How can a small helical protein grip a surface that mixes exposed aromatic and methionine side chains with polar groups and positive charges? It has to cover the greasy parts without stranding the polar ones away from water. That is the problem posed by this target, a DM2 domain-containing protein from Sphingomonas.

Target sequence: MGEASLTISAVAVSPGKRHHKRRLSREETVATKKKAGAEEAAATQTKAGTGIHAAVQPSKELGVIVGNDALPRSEVISKVWGYIKSKNLQNPENKREILADADLQKVFGRDKCTMFEMNKYISQHLTKV

Starting minibinder, 66 residues: QPPVDEWERERMTTIVLQYAGKSGDRAVEALIQSFAAKFSSEREREEFIRENREAVRIYRAFLARQ

The two are predicted to dock like this:
């Protein structure tokens, strides 16, 4: 049992934690500084706050057009425009004016509106989840 | 005058206005710039940016009037 004092230095150097720690530290540093946050930060930041990716709950009336499940505002807009295009509800003389059918009238409260008014009415039919 | 391009422009502007009703100028400008990147023509990019900045100004004035 006479080798204890000489091997202590080797054991202290041999603990893989020092090598392991250095590798983890390097990888961690590179990952942290690389662009993980920057490349997705804008979208992630807006998701945490009030960004366009945050889910919202449509009203019963709007749900006839976009479905009743919570979804992002951008998806609500996409579905509304898909509906408008499929039903040919744009004024042919002014594509920024929407001529509401019976279902859209329940959302707008009138038989036509501008794109600006439509945005206001859609927002009034959405609730934060 | 491709119909898909015109439809996509209106859809993008509508999304910008939704964001303008909830967010400050910096976030809205970033969204406009992100959408503008879809155009390869510098003239179309500049036109899209100008039109959407104007649309945001009009929409915010409309909301304030309510």
């Amino acid at each position: 049992m006479g080798e204890a004092s000489l091997t202590i230095s080797a054991v202290a150097v041999s603990p893989g934690k020092r090598h392991h720690k250095r590798r983890l530290s390097r990888e961690e540093t590179v990952a942290t500084k690389k662009k993980a946050g920057a490349e997705e930060a804008a979208a992630t930041q807006t998701k945490a706050g009030t960004g366009i990716h945050a889910a919202v709950q449509p009203s019963k009336e709007l749900g006839v057009i976009v479905g009743n499940d919570a979804l992002p505002r951008s998806e609500v807009i996409s579905k509304v425009w898909g509906y408008i295009k499929s039903k040919n509800l744009q004024n042919p003389e002014n594509k920024r004016e929407i001529l509401a059918d019976a279902d859209l009238q329940k959302v707008f409260g009138r038989d036509k509106c501008t794109m600006f008014e439509m945005n206001k009415y859609i927002s009034q039919h959405l609730t934060k989840v | 005058q491709p119909p898909v391009d015109e439809w996509e422009r209106e859809r993008m502007t509508t999304i910008v206005l939704q964001y303008a009703g909830k967010s400050g100028d910096r976030a809205v400008e970033a969204l406009i710039q992100s959408f503008a990147a879809k155009f390869s023509s510098e003239r179309e990019r500049e036109e899209f940016i100008r039109e959407n900045r104007e649309a945001v100004r009009i929409y915010r004035a409309f909301l304030a009037r309510q």

Every structure here is a prediction, and every statement about binding is inferred from those models, with nothing measured. Mutations are always in the binder. Each trial is compared with the reference, the best design up to that point, beginning with the starting sequence.

Q: Trial 1 changes E to M at position 10, in helix 1. The glutamate lies against target W81 and forms a salt bridge with target R96. What happens?

A: The calculation strongly favors the mutation, and it enters the reference. The binder shifts, and methionine touches target M115 as well as W81 and R96. A flexible nonpolar chain probably suits this aromatic and sulfur-containing patch well enough to outweigh the lost salt bridge.

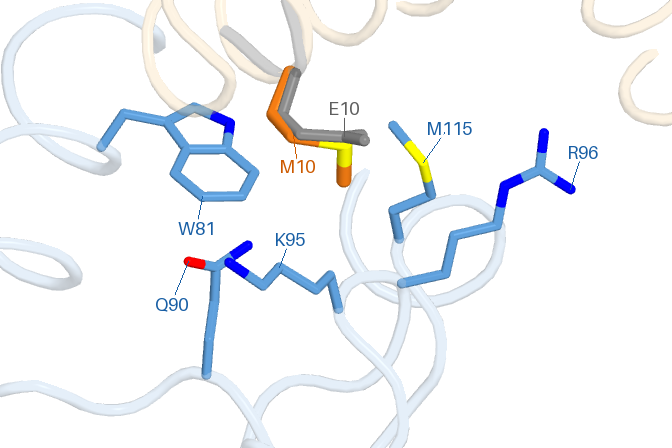
E to M at position 10, with the old side chain gray, the new one orange, and target residues including W81, R96 and M115 blue. In every panel, a dashed line is a polar contact in that particular model; the text counts only contacts that most of the models share.

Q: Trial 2 combines W to D at position 7 with Y to M at position 19, both in helix 1. The tryptophan touches target W81, I84, K85 and Q90; the tyrosine touches target I52, R73 and S74 and makes hydrogen bonds to the backbone there. How does the pair fare?

A: It is predicted to bind much more weakly and is set aside. Aspartate forms a salt bridge with target K85, while methionine keeps only target I52. Lost aromatic packing or lost hydrogen bonds could be responsible, but this trial cannot separate the mutations.

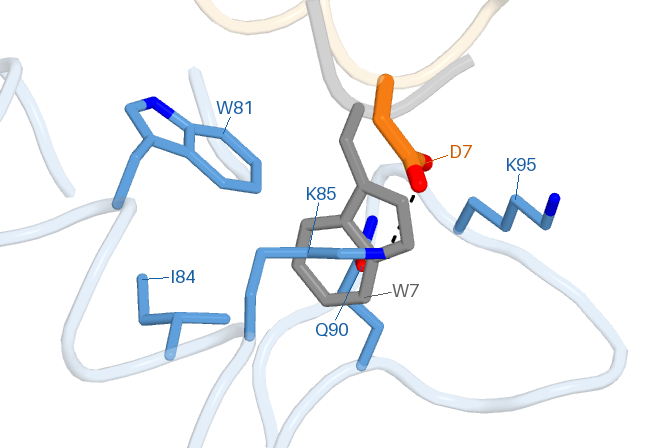
W to D at position 7, near target W81, I84, K85 and Q90.

Q: Trial 3 makes A to V at position 55, in helix 3, where alanine just grazes target F116. What is the effect?

A: The mutation is strongly disfavored by the calculation, so alanine stays. Valine rests against target F116, but the binder moves, suggesting too little room for a branched side chain.

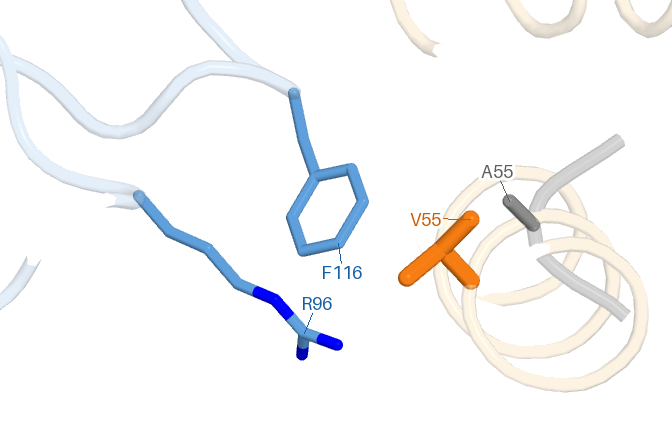
A to V at position 55, with target R96 and F116.

Q: Trial 4 changes T to Y at position 14, in helix 1. Threonine touches target I77 and W81 and makes a hydrogen bond to the latter. How does tyrosine compare?

A: It is predicted to be highly deleterious and is dropped. The ring additionally reaches target M115, M118 and N119, but binder W7 loses target W81, and binder M10 loses target R96 and M115. Its bulk seems to displace its neighbors.

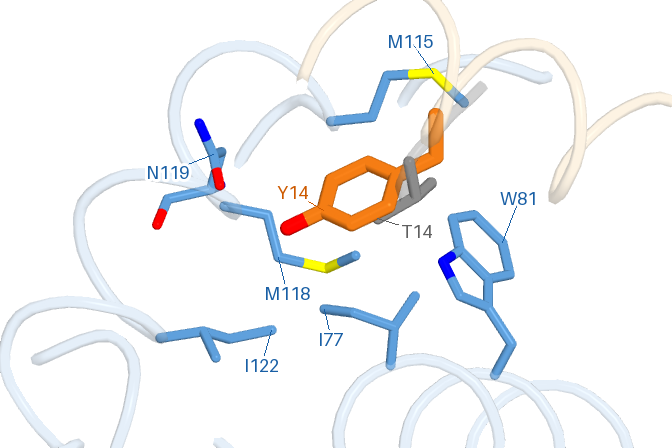
T to Y at position 14, among target I77, W81, M115, M118 and N119.

Q: Trial 5 replaces the same threonine, beside target I77 and W81, with the mutation T to D at position 14. What follows?

A: Much weaker binding is predicted, and the reference stands. The model finds no reliable placement for this binder, so new contacts cannot be read. Burying a charge among nonpolar groups is a plausible cost.

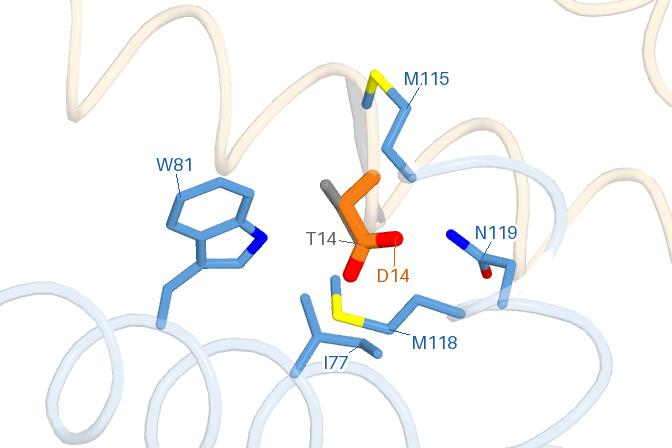
T to D at position 14, laid onto the reference pose near target I77, W81 and M118.

Q: Trial 6 makes I to F at position 15, where helix 1 meets target S74 and I77. How is the ring received?

A: The calculation disfavors it, and isoleucine remains. Phenylalanine touches the same residues, but the binder shifts. Contacts appear elsewhere while others vanish, including the hydrogen bond from binder Q18 to target S123, so the larger group may disturb the helix's seating.

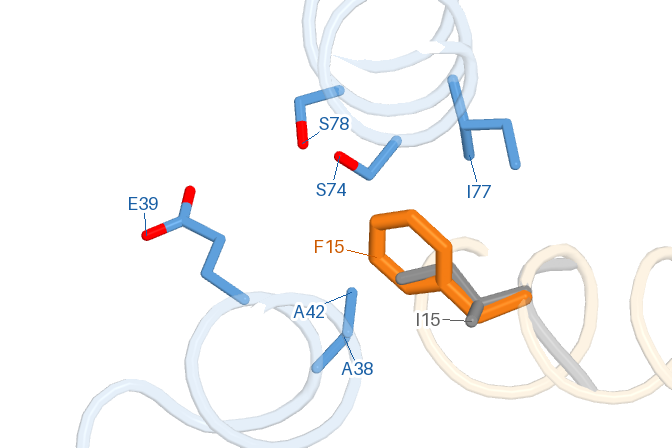
I to F at position 15, near target S74, I77 and S78.

Q: Trial 7 changes F to N at position 62, in helix 3. The phenylalanine lies across target F116, E117 and K120. What is the result?

A: This variant is predicted to bind far more weakly and is discarded. Asparagine finds no lasting partner, binder Y59 loses target F116, and binder Q66 loses its hydrogen bond to target K120. The ring probably steadies this whole end of the interface.

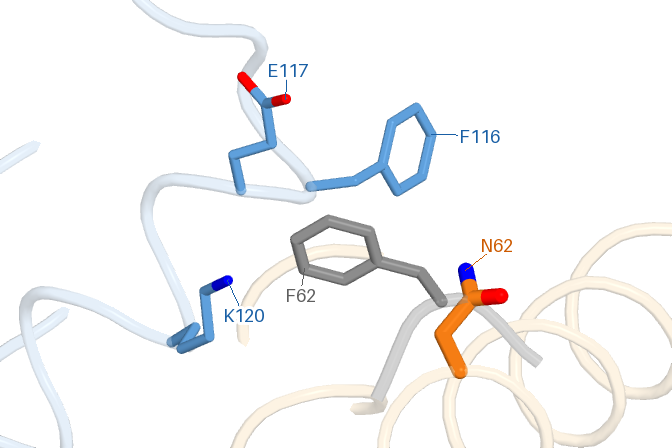
F to N at position 62, with target F116, E117 and K120.

Q: Trial 8 makes I to M at position 58, another helix 3 contact with target F116. Does the exchange matter?

A: It is predicted to be beneficial and is carried forward. Methionine still touches target F116 in a shifted pose. The contacts do not explain the gain, though removing isoleucine's branch near the backbone may ease the fit.

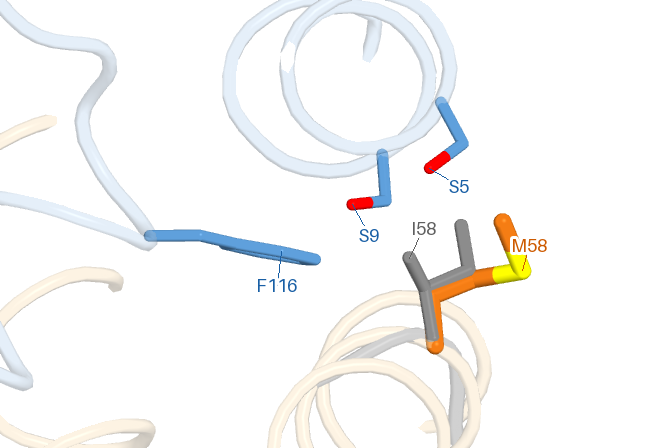
I to M at position 58, beside target F116.

Q: Trial 9 tests W to D at position 7 alone. In the current reference, tryptophan rests on target W81 and K85. What is the outcome?

A: Tighter binding is predicted, and aspartate joins the reference. It forms salt bridges with target K85 and K95, and its backbone makes a hydrogen bond to target W81. Charge pairing may explain the gain. This points to position 19 as the liability in trial 2, although the reference has since changed.

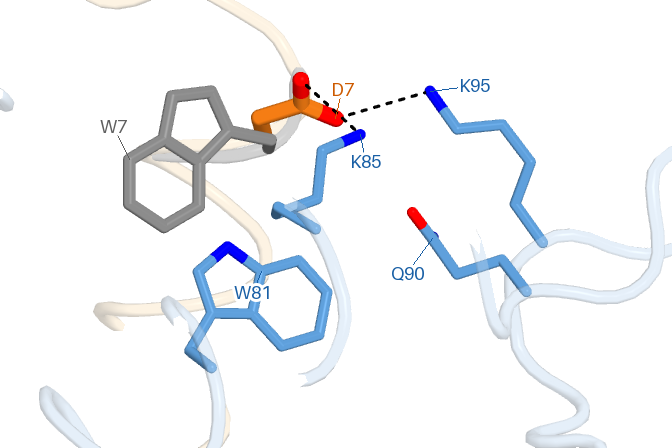
W to D at position 7, with target W81, K85 and K95.

Q: Trial 10 changes M to N at position 10, where methionine now touches target W81, K95 and R96. How does the variant do?

A: It is strongly disfavored by the calculation, so methionine is retained. No dependable bound arrangement emerges. Together with the glutamate comparison, this suggests that the position needs a nonpolar chain.

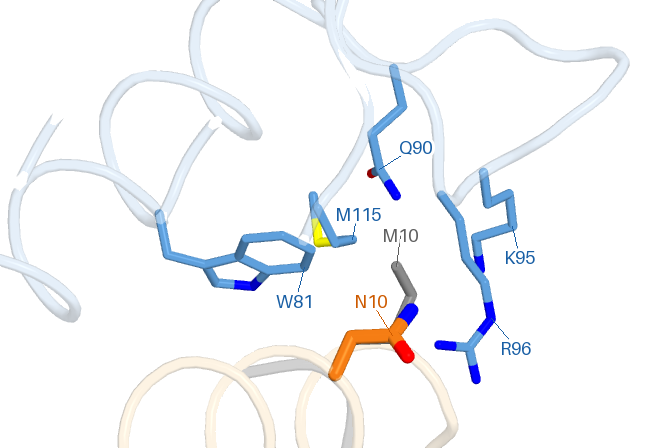
M to N at position 10, laid onto the reference pose near target W81, K95 and R96.

Q: Trial 11 makes Y to Q at position 19. Tyrosine covers target I52, R73 and S74, with hydrogen bonds to the backbones of I52 and S74. What does glutamine do?

A: It is predicted to be deleterious and is not kept. Glutamine preserves the contact and hydrogen bond with target I52 but leaves R73 and S74. A ring tipped with a hydroxyl appears to span this site better than a flexible chain.

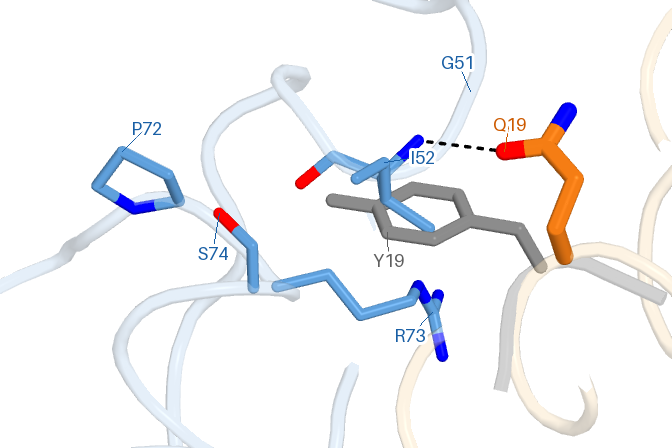
Y to Q at position 19, beside target I52, R73 and S74.

Q: Trial 12 changes M to A at position 58, shortening a side chain that touches target F116. What follows?

A: The mutation is predicted to be neutral, and the reference keeps methionine. Alanine still contacts target F116 as the binder shifts. Length therefore seems unimportant, consistent with isoleucine's shape being the earlier drawback.

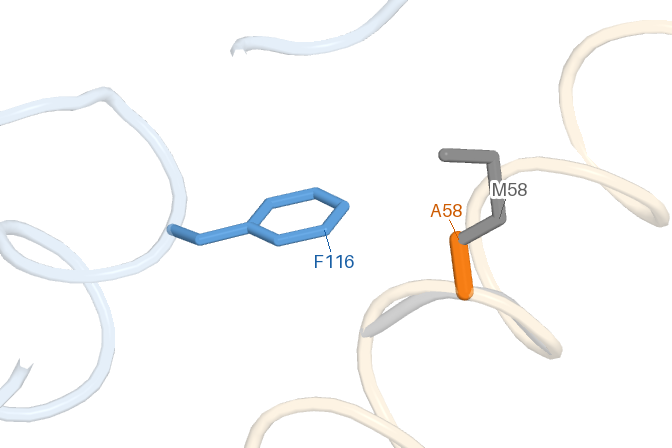
M to A at position 58, with target F116.

Q: Trial 13 makes Q to W at position 18, in helix 1. Glutamine touches target I77 and forms hydrogen bonds with target R73 and N119. How does tryptophan fare?

A: The calculation strongly disfavors it, and glutamine stays. The ring lies against target G51, I52 and R73 without those hydrogen bonds, and neighboring binder Y19 loses part of its hold. The amide probably ties together two target helices in a way that the ring cannot.

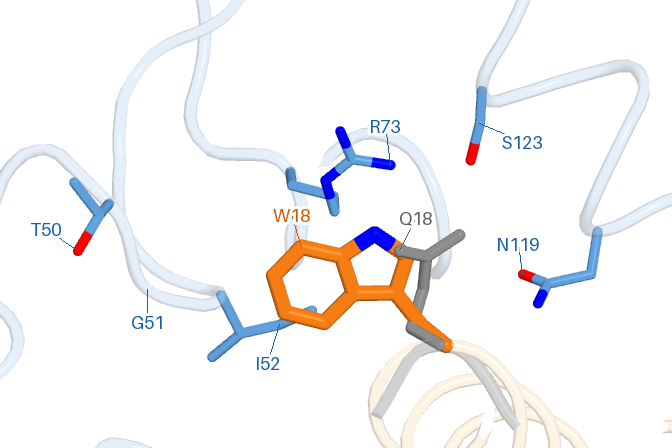
Q to W at position 18, among target G51, I52, R73 and N119.

Q: Trial 14 pairs P to L at position 2 with R to M at position 11. The loop proline has no persistent contact, while the helix 1 arginine rests on target W81 and makes a hydrogen bond to target S78. What happens?

A: The pair is predicted to bind much more weakly, and neither mutation is kept. The binder adopts a different pose, with methionine on target W81 and M118 and leucine still unengaged. Losing arginine's polar anchor is a plausible cause, but it is not tested alone.

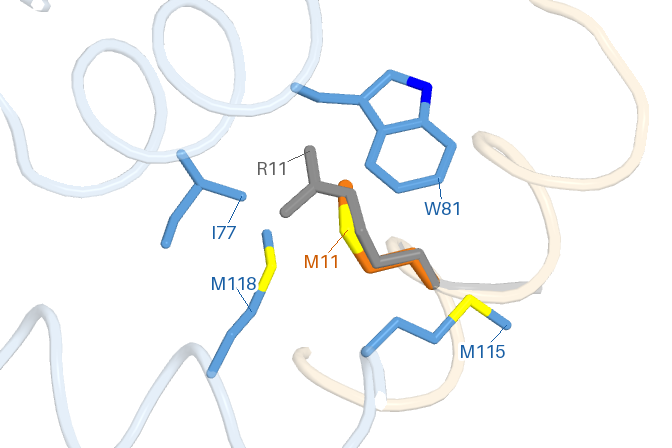
R to M at position 11, near target W81 and M118.

Q: Trial 15 combines T to L at position 14 with K to V at position 22, both in helix 1. Threonine now touches target I77, and lysine sits against the similarly charged target R73. What is the verdict?

A: The calculation favors the pair, and both enter the reference. Leucine nestles against target W81, M115 and M118, with a backbone hydrogen bond to target N119, while valine touches target R73. Moderate nonpolar bulk, relief of charge repulsion, or both could account for the gain.

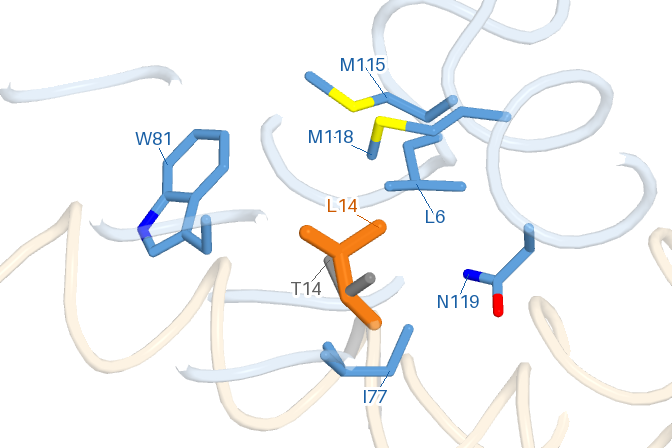
T to L at position 14, among target W81, M115, M118 and N119.

Q: Trial 16 changes D to F at position 7. Aspartate has a salt bridge with target K85 and a backbone hydrogen bond to target W81. How do the two compare?

A: The exchange is predicted to be neutral, so aspartate remains. Phenylalanine keeps the backbone bond and leans on target W81 and K85, perhaps making up in packing what it loses in charge pairing.

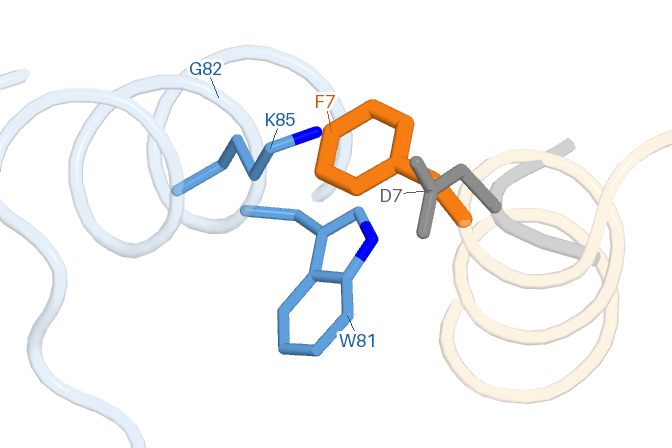
D to F at position 7, with target W81, G82 and K85.

Q: Trial 17 makes E to P at position 6, an early helix 1 residue with no stable target partner. What is the effect?

A: Predicted binding is about the same, and the reference is unchanged. Proline makes no lasting contact either. It often disrupts helices, but is probably tolerated here because a helix's first turn does not need its backbone NH groups for helical hydrogen bonds.

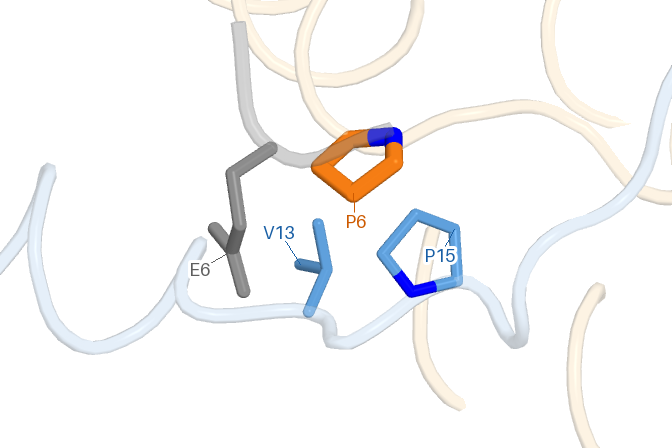
E to P at position 6, with target V13 and P15.

Q: Trial 18 joins Q to M at position 1 with Y to T at position 59. The terminal glutamine has no regular contact; the helix 3 tyrosine touches target F116 and N119 and makes a hydrogen bond to the backbone of target K120. What results?

A: The combination is predicted to be highly deleterious and is dropped. Methionine remains unengaged, threonine only brushes target F116 and N119, and binder F62 loses target F116. The missing tyrosine is the likelier cause, though the mutations are not separated.

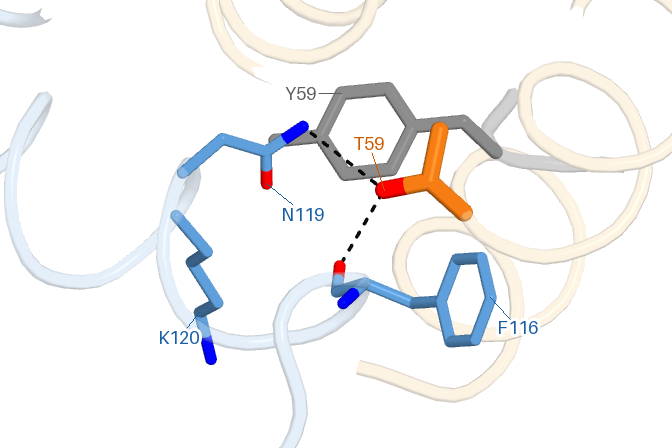
Y to T at position 59, beside target F116, N119 and K120.

Q: Trial 19 combines D to W at position 7 with F to Y at position 62. Aspartate engages target W81 and K85, and phenylalanine covers target F116, E117 and K120. How does this variant compare?

A: The calculation shows no clear preference, so the reference stands. Tryptophan rests on target W81 and K85. Tyrosine keeps the ring contacts and adds a hydrogen bond to target K120, while binder Q66 stops packing against that lysine. Both mutations may be tolerated, or their effects may cancel.

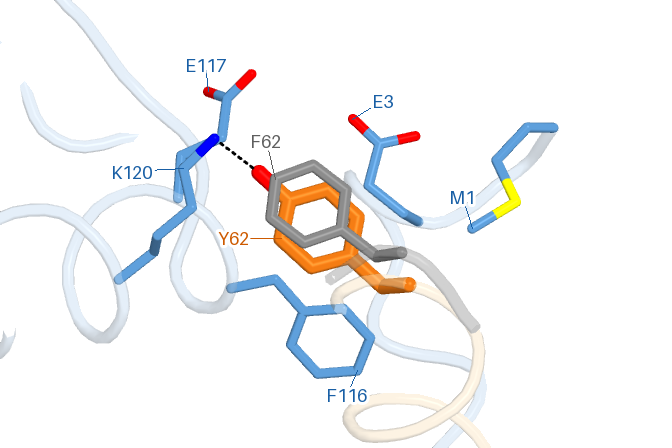
F to Y at position 62, with target F116, E117 and K120.

The best design overall carries W to D at position 7, E to M at position 10, T to L at position 14, K to V at position 22 and I to M at position 58. It is predicted to bind far more tightly than the start, and its interface is modelled with confidence.

Final sequence: QPPVDEDERMRMTLIVLQYAGVSGDRAVEALIQSFAAKFSSEREREEFIRENREAVRMYRAFLARQ

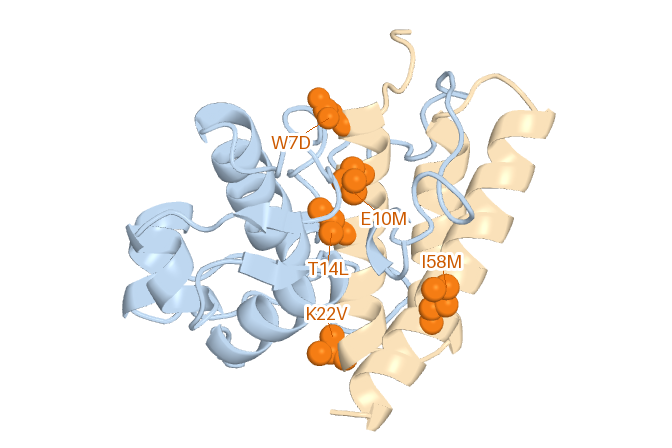
The final complex, with the target pale blue, the binder pale orange, and side chains that differ from the start as orange spheres.

Against this target, the predictions favor two nonpolar contact patches supported by hydrogen bonds. On binder helix 1, M10 and L14 cover the surface around target W81 and M115, although leucine's benefit is seen only together with uncharged binder V22 beside target R73. The models also prefer the amide of binder Q18 between target R73 and N119, the ring and hydroxyl of binder Y19, and probably binder R11 at target S78.

On binder helix 3, they favor an aromatic ring at position 62, and probably at 59, around target F116 and K120. Nearby, alanine is preferred to valine at 55, and methionine or alanine serves at 58. Binder position 7 is more permissive: aspartate is favored in one setting and matched by phenylalanine in another.

The calculations argue against glutamate or asparagine at binder position 10, aspartate at 14, large rings at 14, 15 or 18, and branching close to the backbone at 55 or 58. They favor side chains that fit the available space while leaving their neighbors' contacts intact.